# Mutations in a minibinder against acyl carrier protein

The target was acyl carrier protein from Flavobacteriaceae.

Target sequence: MLTHFRDVKPKLEIDSNDSNFKEELGVDSLDMAEFVARIEQEYRIEIPDTDWSQIATVNLMAEYIHNVQH

Starting binder sequence: SFLAWFDEPVSPKVASAYLRAIRRAVKEQGGPEVLARIVREEFSGLSRSEAEQAASILEKAIEKSARRGAPPEKVEYYRRLARAMRAEAERR

Modelled complex:
């Protein structure tokens, strides 16, 4: 999961899996859309726009993926 | 809210169309004709000014990405997408 995020933002430092993408890491709309698209491809899921508040950190994204797949 | 990912006020309709177009473009990695189709489909409910706003937001994000050292081919791909958005706005 961090690999996909670092592919989108290769020069970001991620201090922890709980760092907020927008507020602490400066992820913008393009970055987030690209990241979400790559997650959707890798895990073969669809993340509706309305769920994006549930994926604001690496840990929340991992939890979301787990819940959708199980 | 997914609106929080934007640095300016944007309606849910514009934000959603913008985000869907980018996600499809990333997944399909298509040429200009594919990008035009994606934008036409996802922007079908937008006015000219709404499509122009979406294009403007992408253009600003592309410039930021380029300043941060993004690969030139990725920057060019997104610039093609932004041109497709501008062209779709002109069709309104």
């Amino acid at each position: 999961m961090l690999t996909h995020f670092r592919d989108v933002k290769p020069k970001l430092e991620i201090d922890s899996n709980d760092s907020n993408f927008k507020e602490e890491l400066g992820v913008d709309s393009l970055d987030m859309a690209e990241f979400v698209a790559r997650i959707e491809q890798e895990y073969r899921i669809e993340i509706p726009d309305t769920d994006w508040s549930q994926i604001a950190t690496v840990n929340l994204m991992a939890e979301y993926i787990h819940n959708v797949q199980h | 809210s997914f609106l929080a990912w934007f640095d300016e006020p944007v309606s849910p309709k514009v934000a959603s169309a913008y985000l869907r177009a980018i996600r499809r473009a990333v997944k399909e990695q298509g040429g200009p004709e594919v990008l035009a189709r994606i934008v036409r489909e996802e922007f079908s409910g937008l006015s000219r000014s709404e499509a122009e706003q979406a294009a403007s937001i992408l253009e600003k994000a592309i410039e930021k990405s380029a300043r941060r050292g993004a690969p030139p081919e990725k920057v060019e791909y997104y610039r093609r997408l932004a041109r497709a958005m501008r062209a779709e706005a002109e069709r309104r």

All structures, and all judgments of whether a mutation strengthened, weakened or preserved binding, were computed rather than measured.

## Round 1: Arg48Lys

Arg48Lys left the score about level, and the starting design remained the baseline. Neither side chain at this position in binder helix 3 made lasting contact with the target, and the exchange preserved the positive charge.

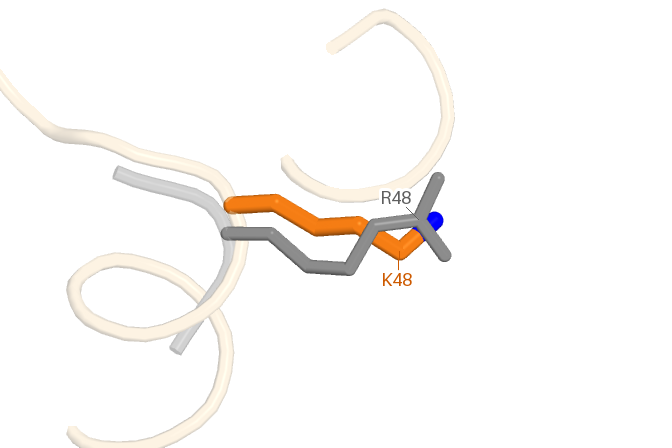
Arg48Lys, with the old side chain gray and the new one orange; target residues, blue in the close-ups, are too distant to appear here. The close-ups each come from a single predicted structure, whose polar contacts are dashed; the description keeps to bonds found in a majority of the models.

## Round 2: Arg23Tyr and Lys64Tyr

Together, Arg23Tyr and Lys64Tyr were predicted to impair binding severely and were discarded. In binder helix 1, Arg23 had lain against target Ala33, Ala37 and Trp52, formed salt bridges with Glu40 and Asp49, and hydrogen-bonded to the Ile47 backbone. Lys64, in binder helix 3, had paired with target Asp28.

The mutant could not be placed reliably on the target, so its contacts were unknown. Removing positive charges opposite acidic residues plausibly did the harm, but this round could not apportion it.

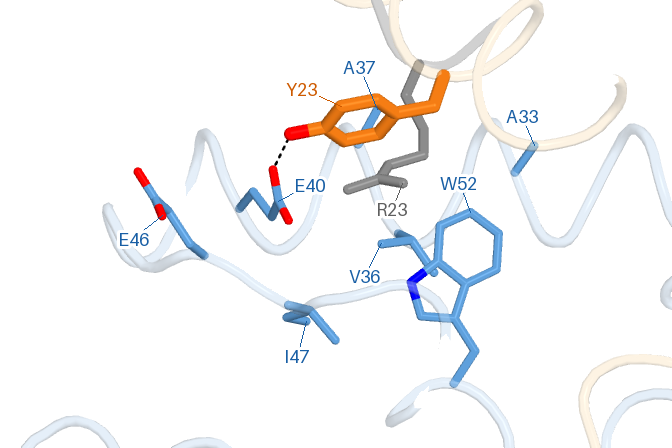
Arg23Tyr, with target residues including Ala33, Ala37, Glu40, Ile47 and Trp52.

## Round 3: Ile62Val

Predicted binding was essentially unchanged by Ile62Val, which was not kept. Both residues in binder helix 3 only grazed target Leu30, so the deleted carbon apparently contributed little.

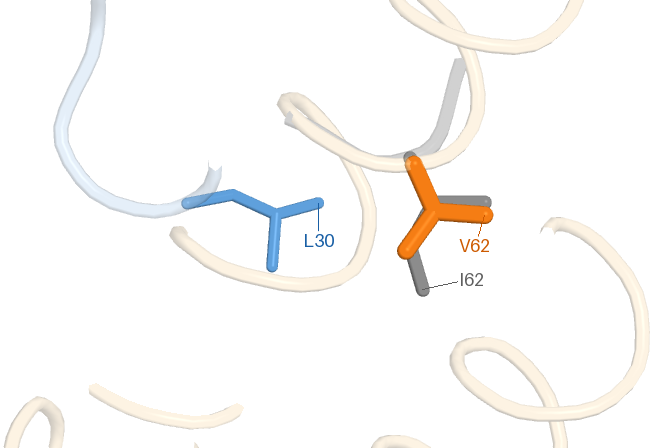
Ile62Val beside target Leu30.

## Round 4: Ala4Glu and Leu58Ile

The design carrying Ala4Glu and Leu58Ile was superior by the score and became the baseline. In the binder's N-terminal loop, Ala4 had scarcely reached target Lys22, whereas Glu4 made a backbone hydrogen bond to it. In helix 3, Ile58 rested on target Leu30 as leucine had. The gain could have come from the hydrogen bond, an acid near a lysine, or the differently branched hydrophobic side chain; neither mutation was tested alone.

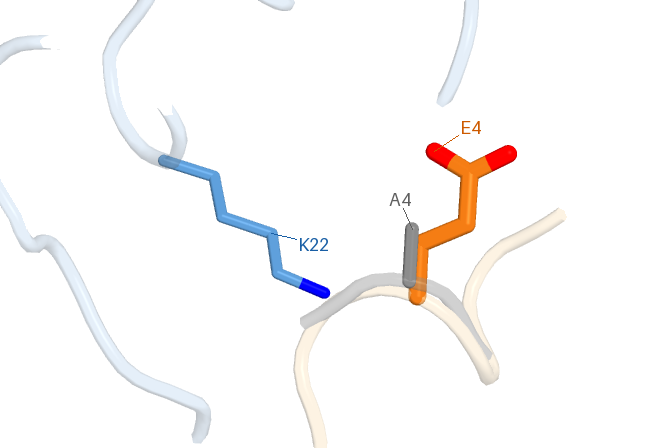
Ala4Glu beside target Lys22.

## Round 5: Ala61Leu

Ala61Leu was predicted to improve binding and was carried forward. Alanine in binder helix 3 had touched target Leu30, and leucine kept that contact while extending to Asp28. The larger nonpolar side chain probably filled space that a methyl group had left open.

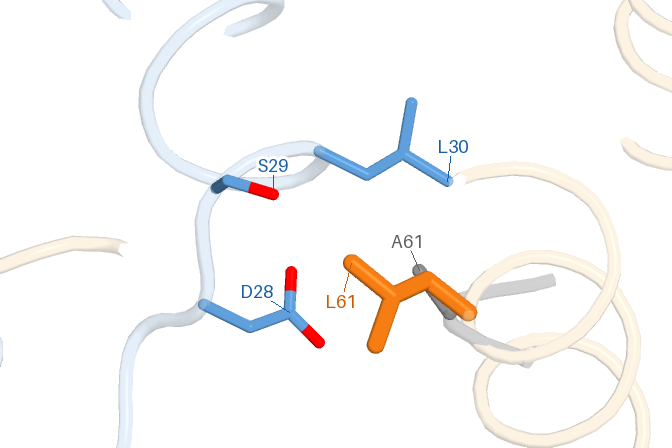
Ala61Leu with target Asp28, Ser29 and Leu30.

## Round 6: Ile22Lys

Ile22Lys proved far inferior by the score and was rejected. Lysine in binder helix 1 met the same target residues as isoleucine, Leu30 and Ala33. Elsewhere, binder Tyr18 and Tyr78 lost their packing against target Ser29 and Leu30, respectively, while binder Trp5 reached target Trp52 and Arg23 reached target Val36. The likely cost was placing a charged group, which favors water, against a nonpolar patch.

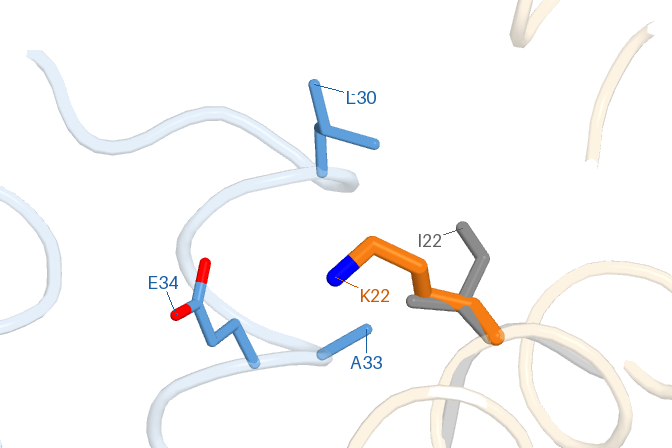
Ile22Lys with target Leu30, Ala33 and Glu34.

## Round 7: Arg23His

A large loss of binding was predicted for Arg23His, so the baseline stood. Histidine lay against target Val36, Ala37, Glu40 and Trp52 and hydrogen-bonded to Glu40, but arginine's salt bridges to Glu40 and Asp49 were gone. The binder's loop contacts also shifted, with Trp5 leaving target Phe21 and Lys22 and meeting Trp52. Shorter and mostly neutral, histidine presumably could not match arginine's combination of reach and charge.

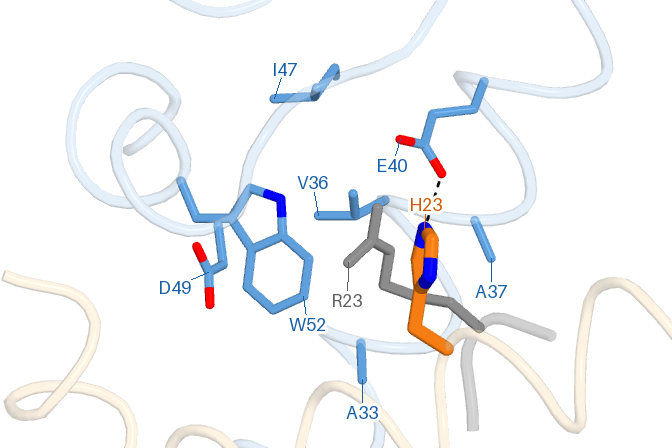
Arg23His, with target residues including Val36, Ala37, Glu40, Asp49 and Trp52.

## Round 8: Glu52Arg

Glu52Arg scored on a par with the baseline and was set aside. Neither residue at this site in binder helix 3 engaged the target consistently, which probably explained why even a charge reversal was tolerated.

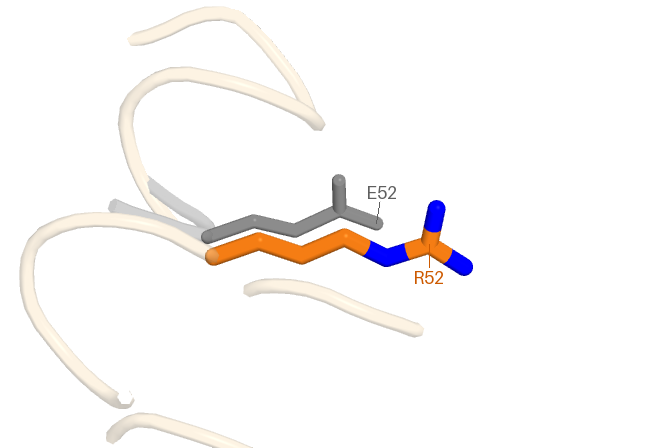
Glu52Arg in the binder, with no target residue near enough to be drawn.

## Round 9: Arg68Asp

Arg68Asp had little predicted effect and was not adopted. In binder helix 3, Arg68 had formed a salt bridge with target Asp31 but also sat near the positively charged Lys9. Aspartate merely brushed target Lys11. Losing an attraction and a repulsion together may have left the balance unchanged.

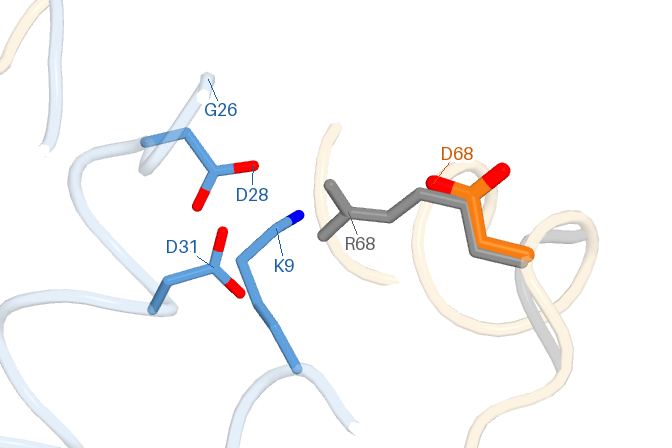
Arg68Asp with target Lys9, Gly26, Asp28 and Asp31.

## Round 10: Lys64Ala

With Lys64Ala, the score held about steady and the baseline was retained. Alanine gave up the salt bridge to target Asp28 and found no stable partner. The bridge therefore appeared dispensable, perhaps because water competed for its charges. This also suggested that Arg23Tyr had been the main liability in round 2, although tyrosine at position 64 was never tested alone.

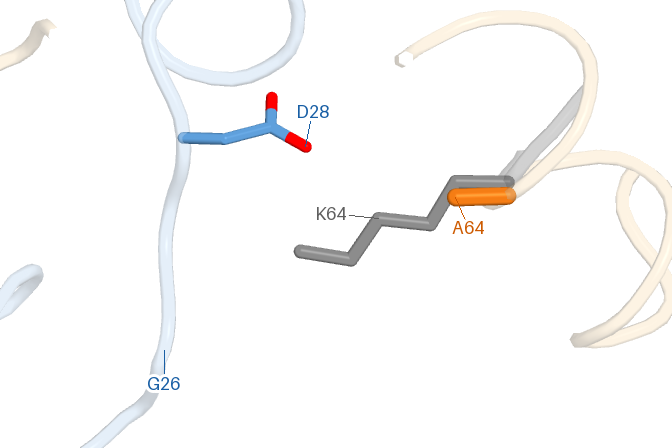
Lys64Ala with target Gly26 and Asp28.

## Round 11: Arg68Phe

Arg68Phe was predicted to preserve binding and was not carried forward. Like aspartate, phenylalanine lost both the pairing with target Asp31 and the repulsion from Lys9, and only skimmed Lys11. With basic, acidic and aromatic residues faring alike, this binder position seemed peripheral.

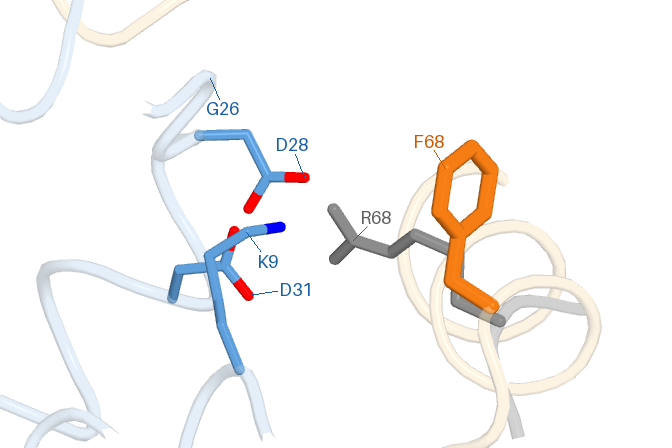
Arg68Phe with target Lys9, Gly26, Asp28 and Asp31.

## Round 12: Ser16Tyr

By the score, Ser16Tyr was inferior, and serine stayed. Its hydroxyl in binder helix 1 had hydrogen-bonded to target Asp49, whereas tyrosine simply leaned on that residue. The ring probably carried its hydroxyl too far out to bond, and was itself a poor partner for a carboxylate.

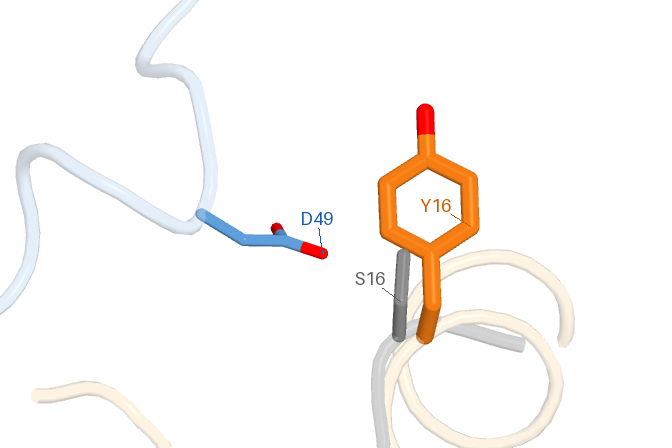
Ser16Tyr beside target Asp49.

## Round 13: Phe2Tyr

Phe2Tyr made no appreciable difference to the score and was left out. In the binder's loop, phenylalanine had covered target Asp49 and Trp52, while tyrosine covered Asp49 and Thr50. The two arrangements appeared to be of similar value.

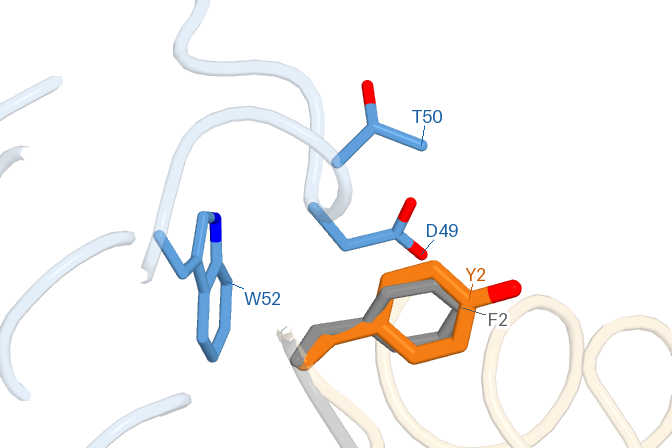
Phe2Tyr with target Asp49, Thr50 and Trp52.

## Round 14: Trp5Tyr

Improved binding was predicted for Trp5Tyr, which entered the baseline. Tryptophan in the binder's loop had nestled against target Phe21, Lys22, Val27, Ser29 and Met32. Tyrosine exchanged Phe21 for Trp52 and kept the rest, including a main-chain hydrogen bond with Ser29. Binder Phe2 also gained contact with target Thr50.

The smaller ring may have seated the loop better. The gain came even though binder Arg23 lost its salt bridge to target Asp49 and binder Lys27 its packing against target Glu40.

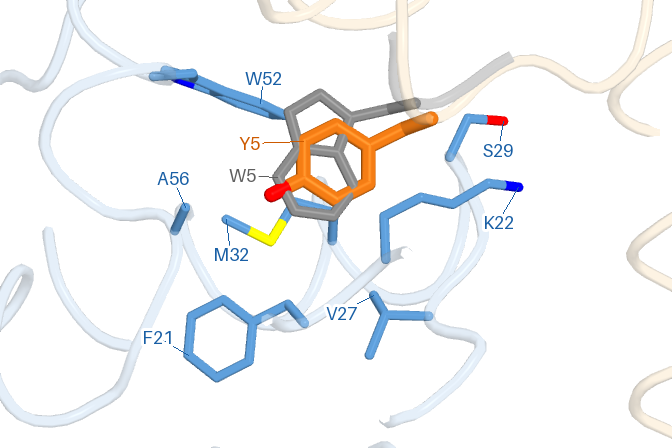
Trp5Tyr, with target residues including Phe21, Lys22, Val27, Ser29, Met32 and Trp52.

## Round 15: Tyr18Leu

Tyr18Leu was roughly equivalent by the score and was not kept. Tyrosine in binder helix 1 had touched and hydrogen-bonded to target Ser29, whereas leucine had no persistent contact. Binder Arg23 and Ile58 also drew away from target Trp52 and Leu30, respectively. New contacts from binder Leu19 to target Ser29 and from binder Tyr5 to target Asp28 may have compensated.

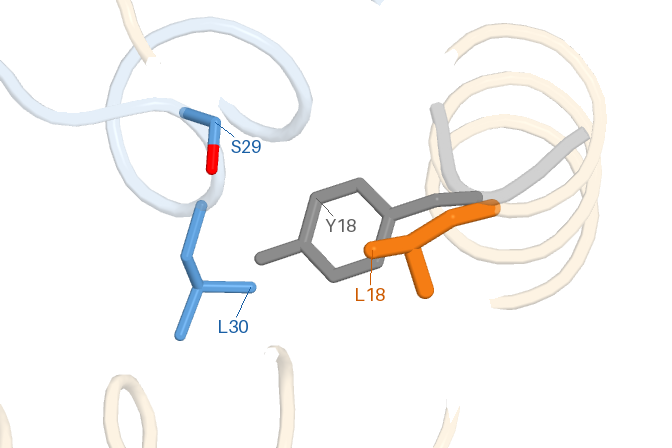
Tyr18Leu with target Ser29 and Leu30.

## Round 16: Lys74Asn

Predicted binding hardly moved with Lys74Asn, and the baseline stood. Lysine in binder helix 4 had lain along target Glu34 and formed a salt bridge with it. Asparagine did neither, and binder Arg23 lost contact with target Trp52. The contacts did not explain why these losses cost so little.

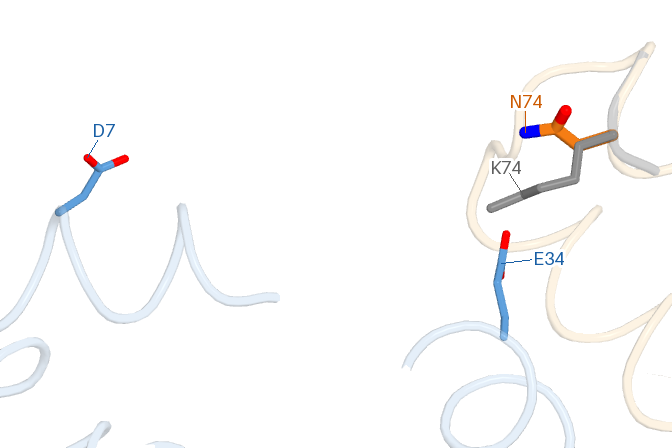
Lys74Asn with target Asp7 and Glu34.

## Round 17: Leu19Tyr

Leu19Tyr about matched the baseline's score and was passed over. Leucine in binder helix 1 had contacted target Trp52, and tyrosine added Ser29 and Ala33. Binder Glu4 and Lys27 gained packing against target Lys22 and Glu40, respectively, while Phe2 left target Thr50. Broader contact thus brought no predicted advantage.

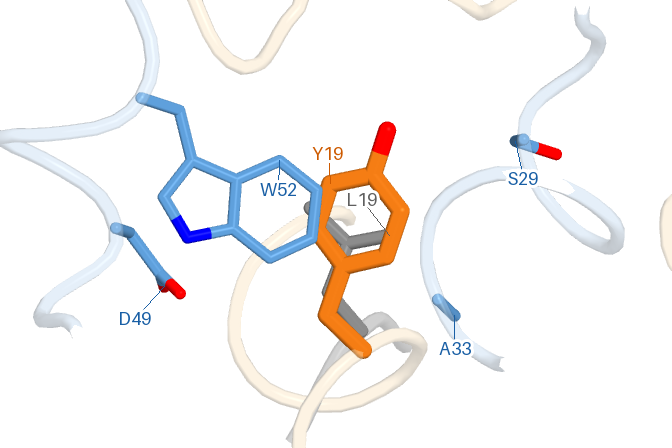
Leu19Tyr with target Ser29, Ala33, Asp49 and Trp52.

## Round 18: Tyr5Gln and Leu61Phe

The combination of Tyr5Gln and Leu61Phe was predicted to impair binding and was dropped. Glutamine still met target Ser29, Met32 and Trp52, but lost Lys22, Val27 and the main-chain hydrogen bond with Ser29. Phenylalanine kept leucine's contacts with target Asp28 and Leu30, and binder Arg23 regained its bridge to target Asp49. The contacts pointed to the loss of the ring at position 5, though a poor fit of Phe61 could not be excluded.

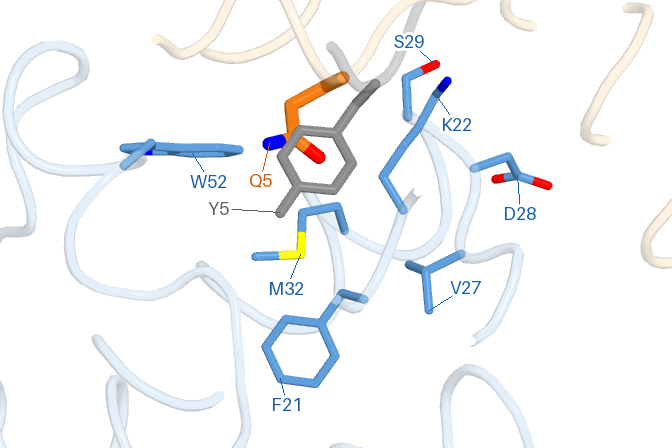
Tyr5Gln, with target residues including Lys22, Val27, Ser29, Met32 and Trp52.

## Round 19: Ser16Val and Ile22His

Ser16Val with Ile22His gave a design far inferior by the score, and neither was retained. Valine lacked serine's hydrogen bond to target Asp49 and made only glancing contact there. Histidine occupied isoleucine's place against target Leu30 and Ala33, bringing a polar ring to a nonpolar surface. Added contacts, including a salt bridge from binder Arg23 to target Asp49, did not rescue the score. Both positions had been sensitive in earlier rounds, so either mutation or both could have been responsible.

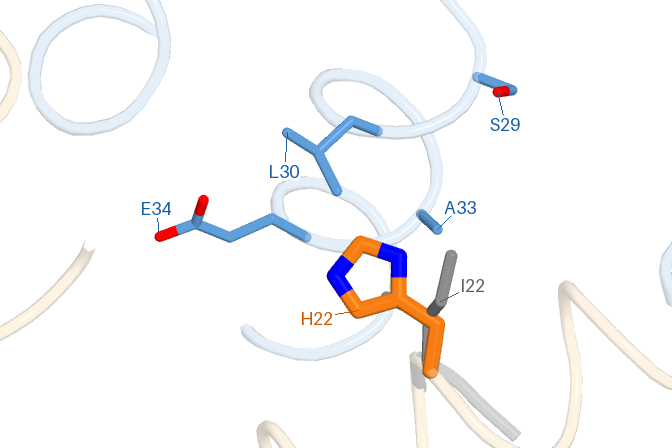
Ile22His with target Ser29, Leu30, Ala33 and Glu34.

## The final design

The best design was the baseline established in round 14, carrying Ala4Glu, Trp5Tyr, Leu58Ile and Ala61Leu. It was far superior to the starting binder by the score, and its interface was predicted with confidence.

Final binder sequence: SFLEYFDEPVSPKVASAYLRAIRRAVKEQGGPEVLARIVREEFSGLSRSEAEQAASIIEKLIEKSARRGAPPEKVEYYRRLARAMRAEAERR

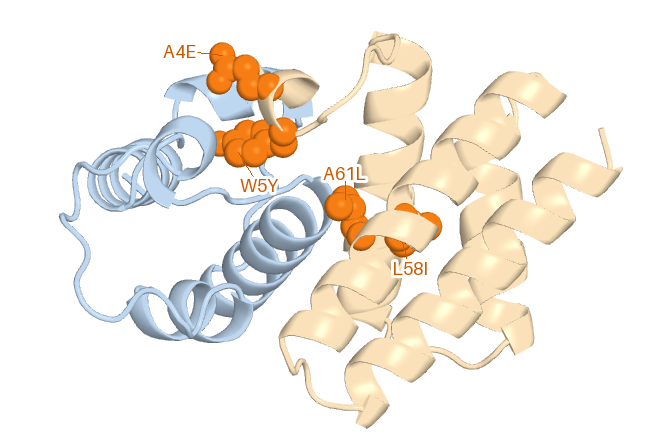
The final complex, with the target pale blue, the binder pale orange and the side chains changed from the start shown as orange spheres.

## What the target wanted from a binder

The predictions favored nonpolar cover for target Leu30 and Ala33. Binder Ile22 lay against both, with Ile58, Leu61 and Tyr78 also gathered around Leu30, and leucine was preferred to alanine at position 61. Binder position 23 was best served by arginine, whose long side chain crossed target Ala33, Ala37 and Trp52 and paired with Glu40. At binder position 16, the preference was for serine, a small hydrogen-bond donor to target Asp49.

In the binder's loop, the predictions favored an aromatic residue at position 5, tyrosine over tryptophan, set against target Lys22, Val27, Met32 and Trp52 with its backbone bonded to Ser29. Binder Glu4 and Ile58 were supported only as a pair. Binder positions 2, 18, 19, 48, 52, 62, 64, 68 and 74 tolerated the single mutations tried, even where a salt bridge was lost.

The changes to avoid, by these predictions, were a charged or polar residue at binder position 22, an aromatic ring in place of Arg23, a bulky replacement for Ser16 and, less certainly, the loss of the ring at position 5.